Minibinder substitutions against a RelE/ParE family toxin

The target is a type II toxin-antitoxin system RelE/ParE family toxin from the Rhizobium/Agrobacterium group.

Target sequence: MRKIILSANAGDYLRCEKAYLASFNPRAADTAMRQLHSAFRLLAGYPQAGLADTKLPGRRIYVAGNYIIAYRVEPDAIKISYIRHGRQQAPDLDKDEGADIPDTD

Starting minibinder, 63 residues: MSLKEIIENFKKEVQSVKSEDELYSAMEKAFKQAEKDGLSDKELDELGKILHAAFLEFIRQLQ

In silico complex, binder last:
């Protein structure tokens, strides 16, 4: 079973999303984090659960509820490139870019 | 099992799924069976597409 490795962007997103949801409803934050971790577990065991991204060869997309997870499959890891909400535009992140992302709420 | 049989079993199981946790279990079961039976990468990609579409439909109905 592969390990999950989060990019800086994805890790920051998880931390911020958890805090944001918890400010309104701690249960909603817990539910969202559990759903994302369940998706990570699925991808670690079965990387082909996500769809191949035709725009960026080697990249895969998995939609987990309201979240979109972009990842790459490596021999011993699933590298999570970014996570976004389904109503947000995908970050203009290509490869290992972890640059500051403008607030586009 | 063949890809077709795995898909048929998944579709049957998902008819009684009542929660997201049960849906994840059904998807993992389908992938586990496909891995056990040595399905090709192409077949695993197709299975993933079908399971993902079912997941999205289930989530849409919860809203």
């Amino acid at each position: 079973m592969r390990k999950i490795i989060l990019s800086a962007n994805a890790g920051d997103y998880l931390r911020c999303e958890k805090a944001y949801l918890a400010s309104f409803n701690p249960r909603a934050a817990d539910t969202a984090m559990r759903q994302l971790h369940s998706a990570f577990r699925l991808l670690a065991g079965y990387p082909q659960a996500g769809l191949a991204d035709t725009k960026l060869p080697g990249r895969r997309i998995y939609v987990a509820g309201n979240y979109i997870i972009a990842y790459r499959v490596e021999p011993d890891a699933i590298k999570i490139s970014y996570i976004r909400h389904g109503r947000q535009q995908a970050p203009d992140l290509d490869k290992d870019e972890g640059a500051d992302i403008p607030d586009t709420d | 099992m063949s890809l077709k049989e795995i898909i048929e079993n998944f579709k049957k199981e998902v008819q009684s799924v009542k929660s997201e946790d049960e849906l994840y279990s059904a998807m993992e079961k389908a992938f586990k069976q496909a891995e056990k039976d040595g399905l090709s990468d192409k077949e695993l990609d197709e299975l993933g597409k079908i399971l993902h579409a079912a997941f999205l439909e289930f989530i849409r109905q919860l809203q």

All structures and binding outcomes here are computed, and none has been measured.

The first design changes binder Glu20 to Gln and Asp21 to Thr in helix 2. Glu20 rests against target Gln35, while Asp21 has no steady partner. Our calculations indicate that the pair disfavors complex formation, so the starting binder remains the parent sequence, which only a better design replaces. No reliable binding arrangement emerges, leaving it unclear which lost negative charge, if either, matters.

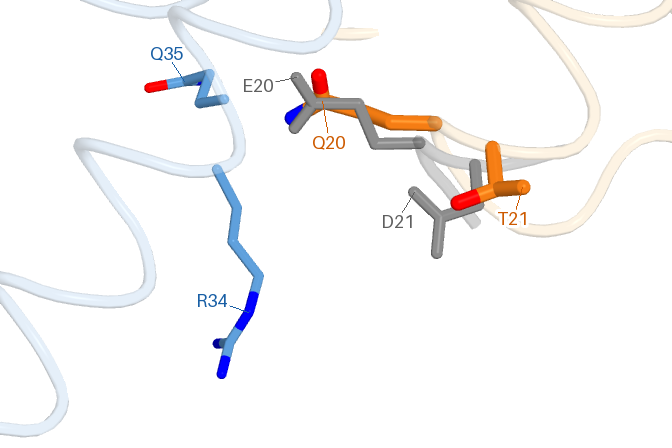
Glu20 to Gln and Asp21 to Thr near target Arg34 and Gln35, with old side chains gray, new ones orange and target residues blue. Dashes in these pictures mark polar contacts in a single prediction; the text counts only contacts that most of the models share.

In helix 3, binder Leu44 to Asp and Leu56 to Phe replace residues that touch target Gln48 and Val63, respectively. This variant is predicted to lose affinity. Its position on the target is uncertain. A carboxylate may be costly where a leucine packed, or the larger ring may fit poorly.

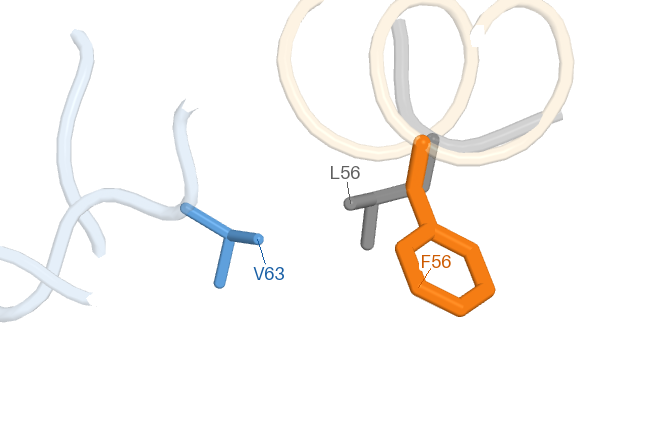
Leu56 to Phe beside target Val63, with the variant overlaid on the parent's pose.

Binder Glu28 to Phe and Ile59 to Tyr alter a contact with target Tyr46 and a glancing one with target Gly65. Carrying both, the binder forms a stronger predicted interaction than the parent sequence, and both are carried forward. Phe28 lies against target Arg41, Leu42 and Tyr46, while Tyr59 packs against target Gly65 and hydrogen-bonds to target Gln35. The rings probably cover these surfaces more fully, though their contributions cannot be separated.

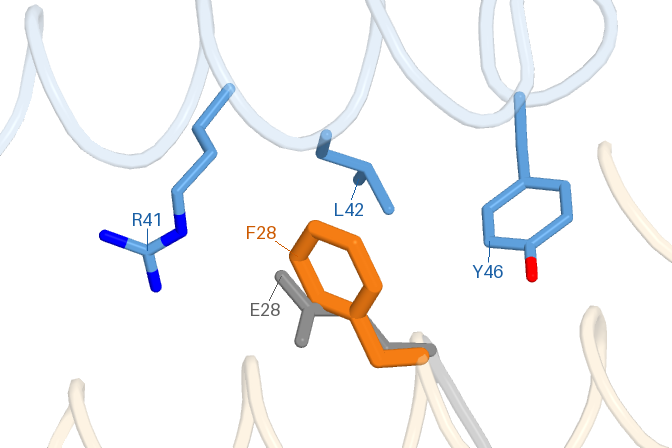
Glu28 to Phe with target Arg41, Leu42 and Tyr46.

The next design makes binder Lys32 to Tyr and Gly48 to Met. Lys32 grazes target Tyr46, and Gly48 grazes target Gln48 and Ala49. With these substitutions, the binder is expected to bind much less tightly. The complex cannot be modelled with confidence. One possibility is that methionine needs room that is unavailable where glycine approaches the target loop.

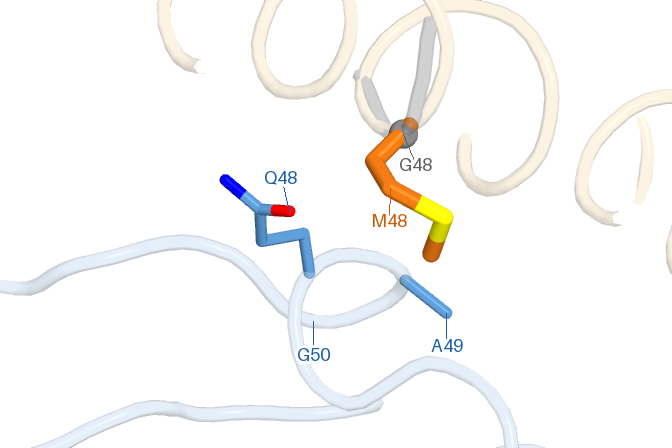
Gly48 to Met, overlaid on the parent's pose, with target Gln48, Ala49 and Gly50.

Binder Lys49 to Tyr changes the residue against target Leu51, and Tyr59 to Thr changes the one reaching target Gln35 and Gly65. The calculations indicate that this combination disfavors binding. Tyr49 still meets Leu51, but Thr59 loses the hydrogen bond and only skims Gly65, suggesting that it is too short.

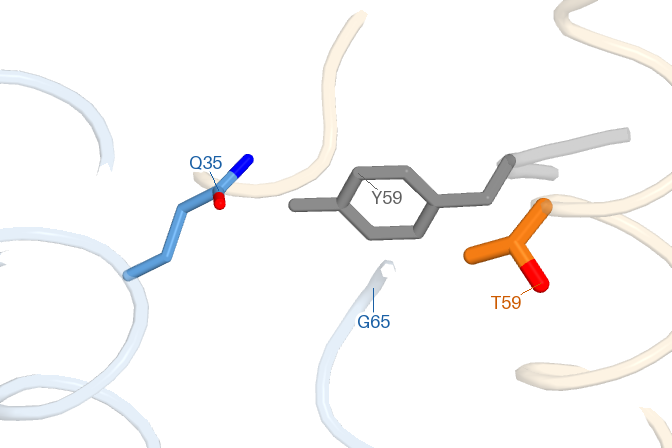
Tyr59 to Thr with target Gln35 and Gly65.

Binder Phe28 to Met comes with His52 to Ser. Phe28 covers target Arg41, Leu42 and Tyr46, and His52 lies on target Leu51, Tyr62 and Val63. The variant loses a great deal of predicted affinity. It has no dependable placement, perhaps because two broad contacts are weakened at once.

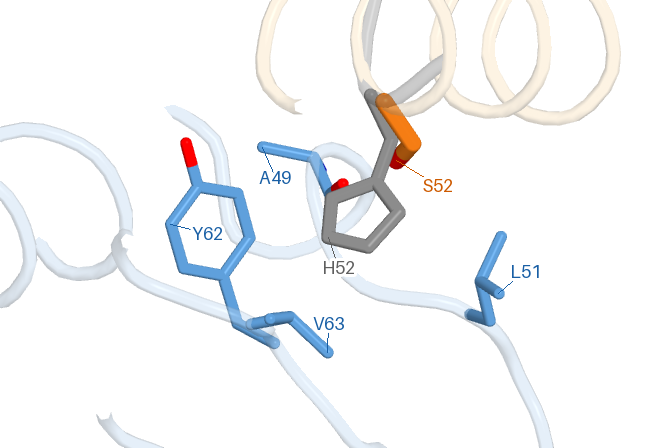
His52 to Ser, overlaid on the parent's pose, with target Ala49, Leu51, Tyr62 and Val63.

Binder Phe55 to Tyr adds a hydroxyl to the helix 3 ring that sits on target Ala64. The modelled interaction is far stronger than that of the parent sequence, and the substitution is kept. Tyr55 retains Ala64, extends to target Gly65 and hydrogen-bonds to its backbone. Elsewhere, binder Tyr24 gains a hydrogen bond to target Tyr62, and binder His52 gains one to the backbone of target Val63 while leaving target Leu51. The hydroxyl appears to add a polar anchor without sacrificing the ring's packing, and may help neighboring contacts settle.

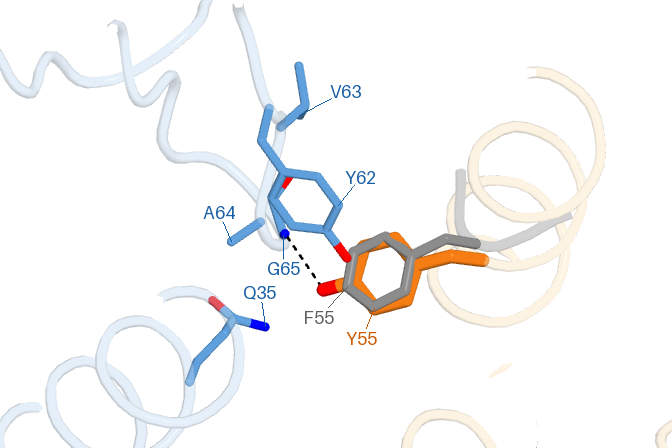
Phe55 to Tyr with target Gln35, Tyr62, Val63, Ala64 and Gly65.

Binder Phe31 to Val and Glu35 to Gln both alter contacts with target Tyr46, and Phe31 also touches target Gln48 and Ala49. With this pair, the binder is expected to bind much less tightly. No convincing complex results. Valine probably cannot span the loop as the ring does, although the change at position 35 may contribute.

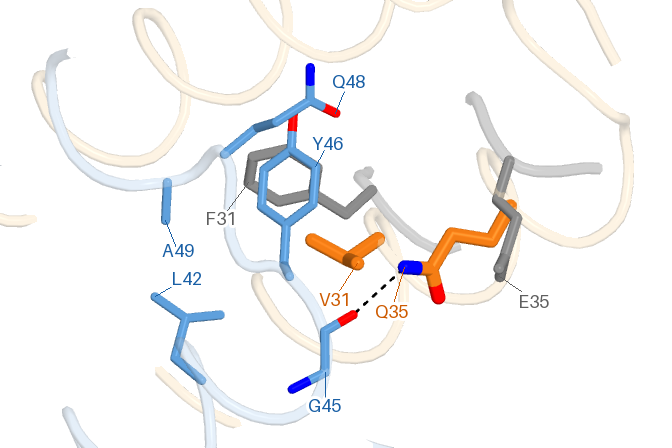
Phe31 to Val and Glu35 to Gln with target Leu42, Gly45, Tyr46, Gln48 and Ala49.

Binder Glu35 to Lys reverses a charge beside target Tyr46, while His52 to Gln replaces a residue that touches target Tyr62 and Val63 and hydrogen-bonds to the Val63 backbone. Our calculations indicate that the pair favors complex formation, and both join the parent sequence. The new residues make the same contacts as the old, so contacts do not explain the gain. Glutamine's amide can evidently take over histidine's hydrogen bond in the model.

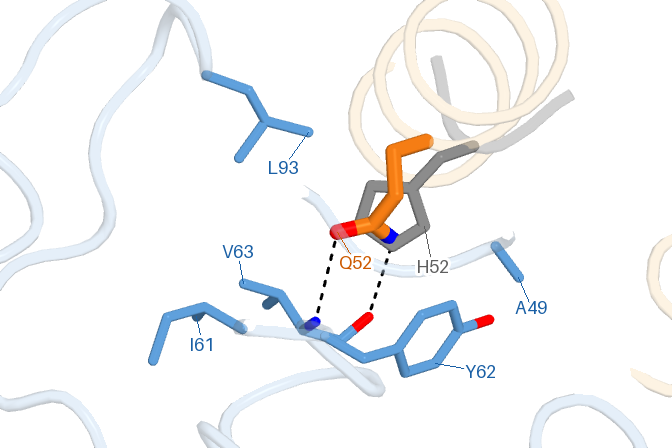
His52 to Gln with target Ala49, Ile61, Tyr62, Val63 and Leu93.

Binder Phe31 to Asp and Leu44 to Met change two residues touching target Gln48, with Phe31 also meeting target Tyr46 and Ala49. The variant is predicted to lose much of its affinity. Its binding geometry is unresolved. A small charged group seems a poor replacement for the ring, but Met44 may share responsibility.

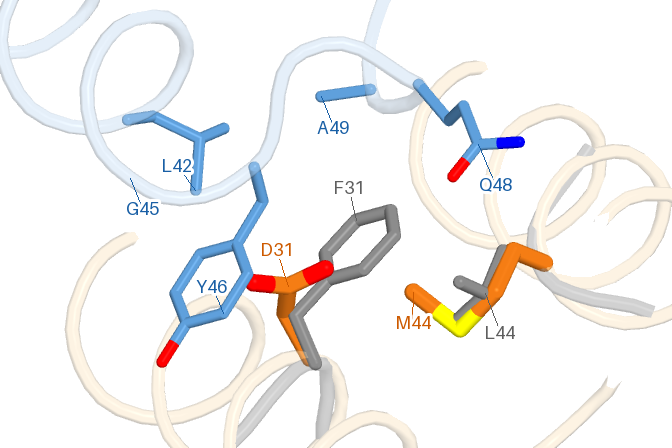
Phe31 to Asp and Leu44 to Met, overlaid on the parent's pose, near target Tyr46, Gln48 and Ala49.

Binder Leu56 to His and Tyr59 to Ile affect packing against target Val63 and Gly65, respectively. Carrying them, the binder forms a weaker computed interaction than the parent sequence. His56 stays on Val63, whereas Ile59 only brushes target Gln35 and Gly65. As with threonine, reduced reach at position 59 is a plausible cause, though histidine's polarity may also suit valine poorly.

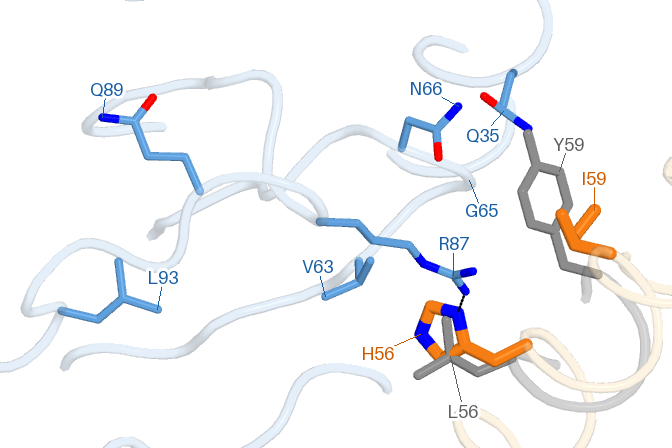
Tyr59 to Ile and Leu56 to His near target Gln35, Val63, Gly65 and Asn66.

Another design combines binder Asp41 to Glu and Asp45 to Asn. Both aspartates hydrogen-bond to target Gln48, Asp41 through its backbone, and Asp45 also forms a salt bridge with target Arg60. The binder is expected to bind about as tightly, and neither substitution is kept. Both new residues touch Gln48, Glu41 hydrogen-bonds to it, and Asn45 hydrogen-bonds to Arg60, apparently an even exchange of polar contacts.

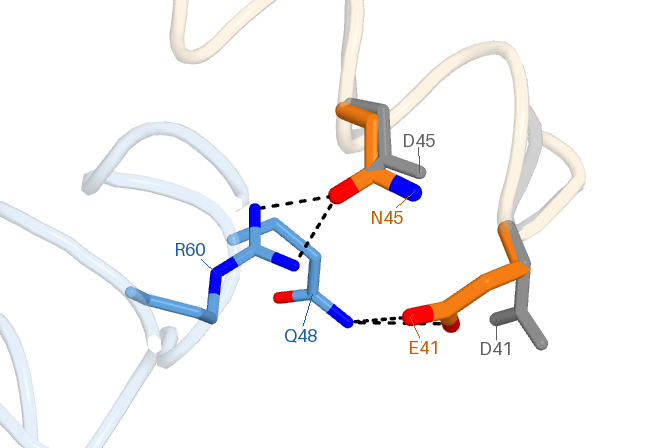
Asp45 to Asn and Asp41 to Glu with target Gln48 and Arg60.

Binder Lys32 to Gly removes a side chain from a position in faint contact with target Tyr46. The calculations indicate a roughly neutral effect, and the parent sequence stands. Gly32 has the same marginal contact, suggesting that the lysine adds little.

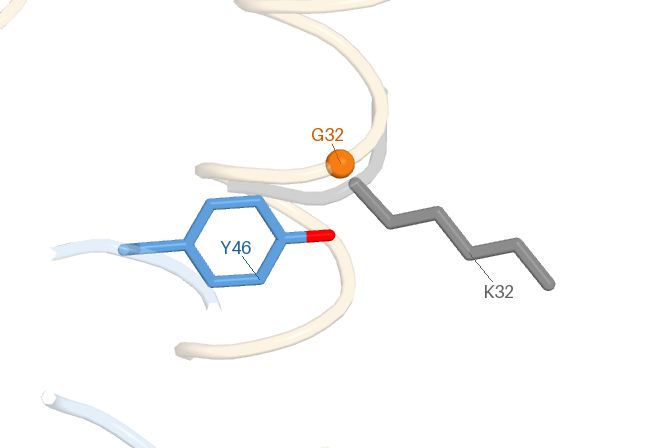
Lys32 to Gly beside target Tyr46.

On its own, binder Asp45 to Asn removes a charge facing target Gln48 and Arg60. The variant roughly keeps its predicted affinity. Asn45 hydrogen-bonds to Arg60 but leaves Gln48, and the backbone bond from binder Asp41 to Gln48 also disappears. The salt bridge and these Gln48 bonds seem dispensable, perhaps because water competes for such polar groups.

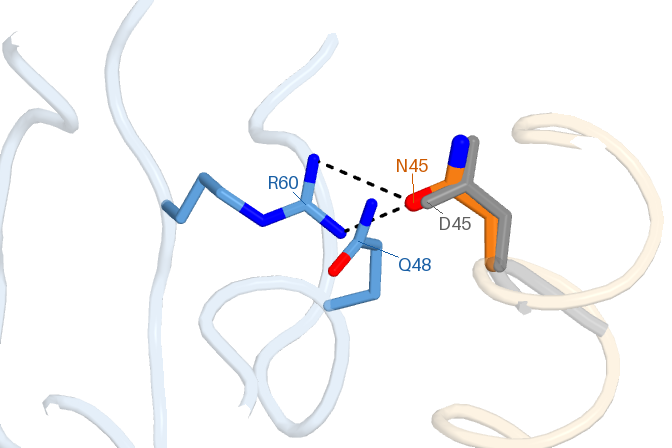
Asp45 to Asn with target Gln48 and Arg60.

Binder Asp41 to Glu alone lengthens the residue whose backbone bonds to target Gln48. The modelled interaction about matches that of the parent sequence, which is retained. Glu41 keeps that bond and adds a side-chain hydrogen bond to Gln48, whose benefit may be offset by restraining a more flexible residue.

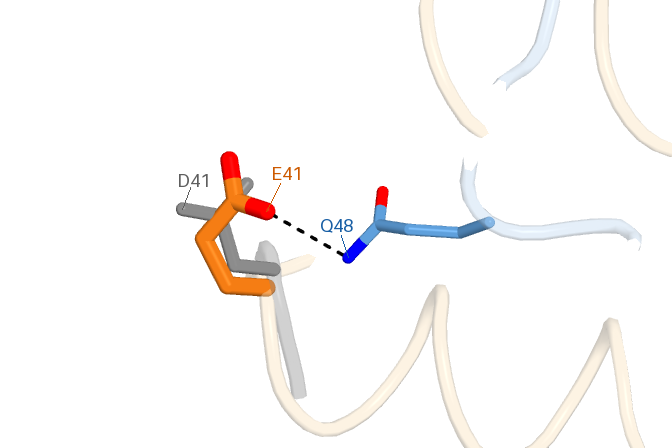
Asp41 to Glu beside target Gln48.

Binder Met27 to Leu accompanies Tyr55 to Gln. Met27 lightly touches target Leu42 and Tyr62, while Tyr55 engages target Ala64 and Gly65. With both, the binder is expected to bind less tightly. Leu27 packs against Leu42 and Gln55 hydrogen-bonds to Tyr62, but the ring's contacts vanish and binder Leu56 leaves target Val63. Those losses probably outweigh the gains.

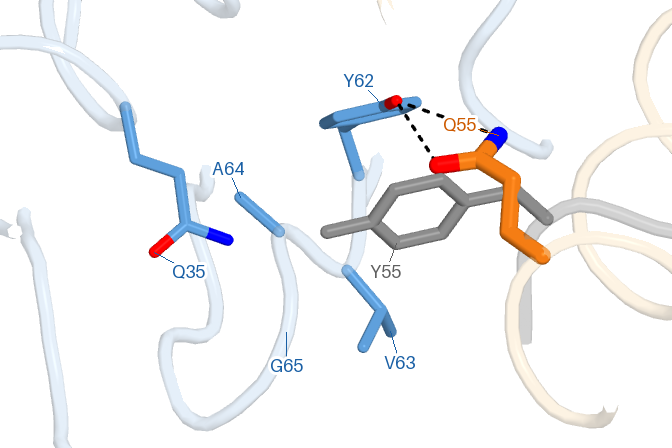
Tyr55 to Gln with target Gln35, Tyr62, Val63, Ala64 and Gly65.

Binder Met27 to Tyr enlarges the residue near target Leu42 and Tyr62, and Phe31 to Leu shrinks the one on target Tyr46, Gln48 and Ala49. Our calculations indicate that the pair strongly disfavors complex formation. The binder cannot be placed reliably, and either crowding at position 27 or loss of the ring at 31 could be responsible.

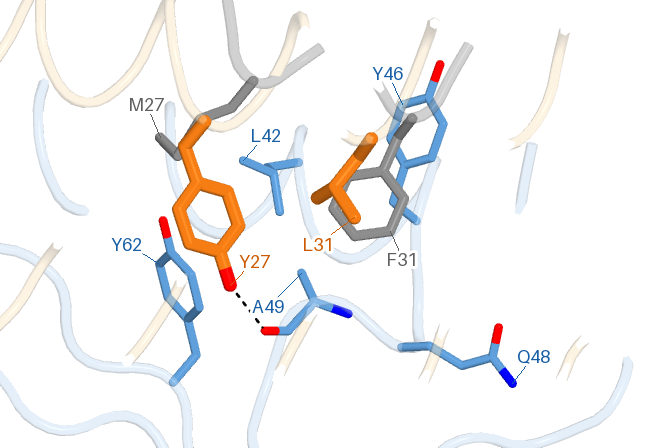
Phe31 to Leu and Met27 to Tyr with target Leu42, Tyr46, Gln48, Ala49 and Tyr62.

Binder Leu44 to Tyr enlarges a side chain resting on target Gln48. The variant shows a large loss of predicted affinity. Tyr44 still meets Gln48, but binder Phe31 loses its own Gln48 contact and picks up target Leu42. The added bulk may disturb how Phe31 fits the loop.

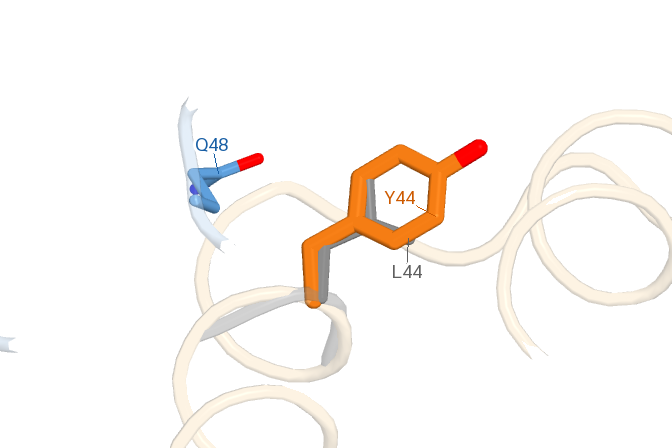
Leu44 to Tyr beside target Gln48.

The best design carries Glu28 to Phe, Glu35 to Lys, His52 to Gln, Phe55 to Tyr and Ile59 to Tyr. It has a confidently modelled interface and is predicted to bind far better than the start.

Final sequence: MSLKEIIENFKKEVQSVKSEDELYSAMFKAFKQAKKDGLSDKELDELGKILQAAYLEFYRQLQ

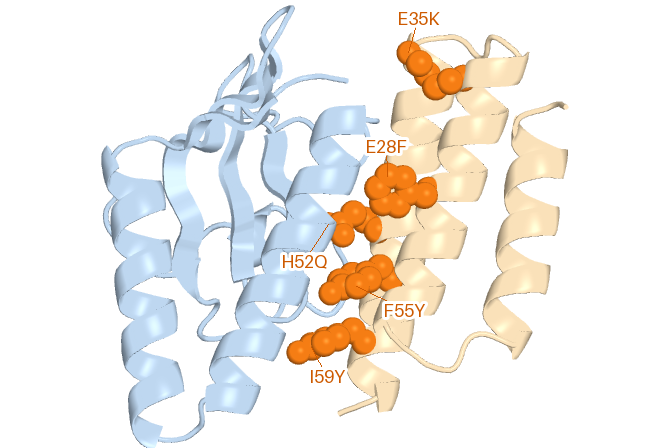
The final complex, with the target pale blue, the binder pale orange and side chains that differ from the start as orange spheres.

On binder helix 2, the predictions favor aromatic side chains against the target helix and loop from Ser38 to Ala49: Phe28, Phe31 and the unvaried Tyr24. On helix 3, they favor packing combined with hydrogen bonds to the target backbone at Val63 and Gly65. Binder Tyr55 has the clearest support, while Gln52 and Tyr59, like Phe28 and Lys35, are improvements only as members of pairs. Binder position 32 tolerates glycine, and positions 41 and 45 tolerate conservative polar changes.

The predictions argue for keeping leucine at binder position 44 and avoiding a bulky tyrosine there. With less certainty, since the substitutions come in pairs, they also disfavor removing the rings at 28, 31, 55 or 59, shortening residue 52 to serine, replacing Leu56 and putting a large side chain at Gly48.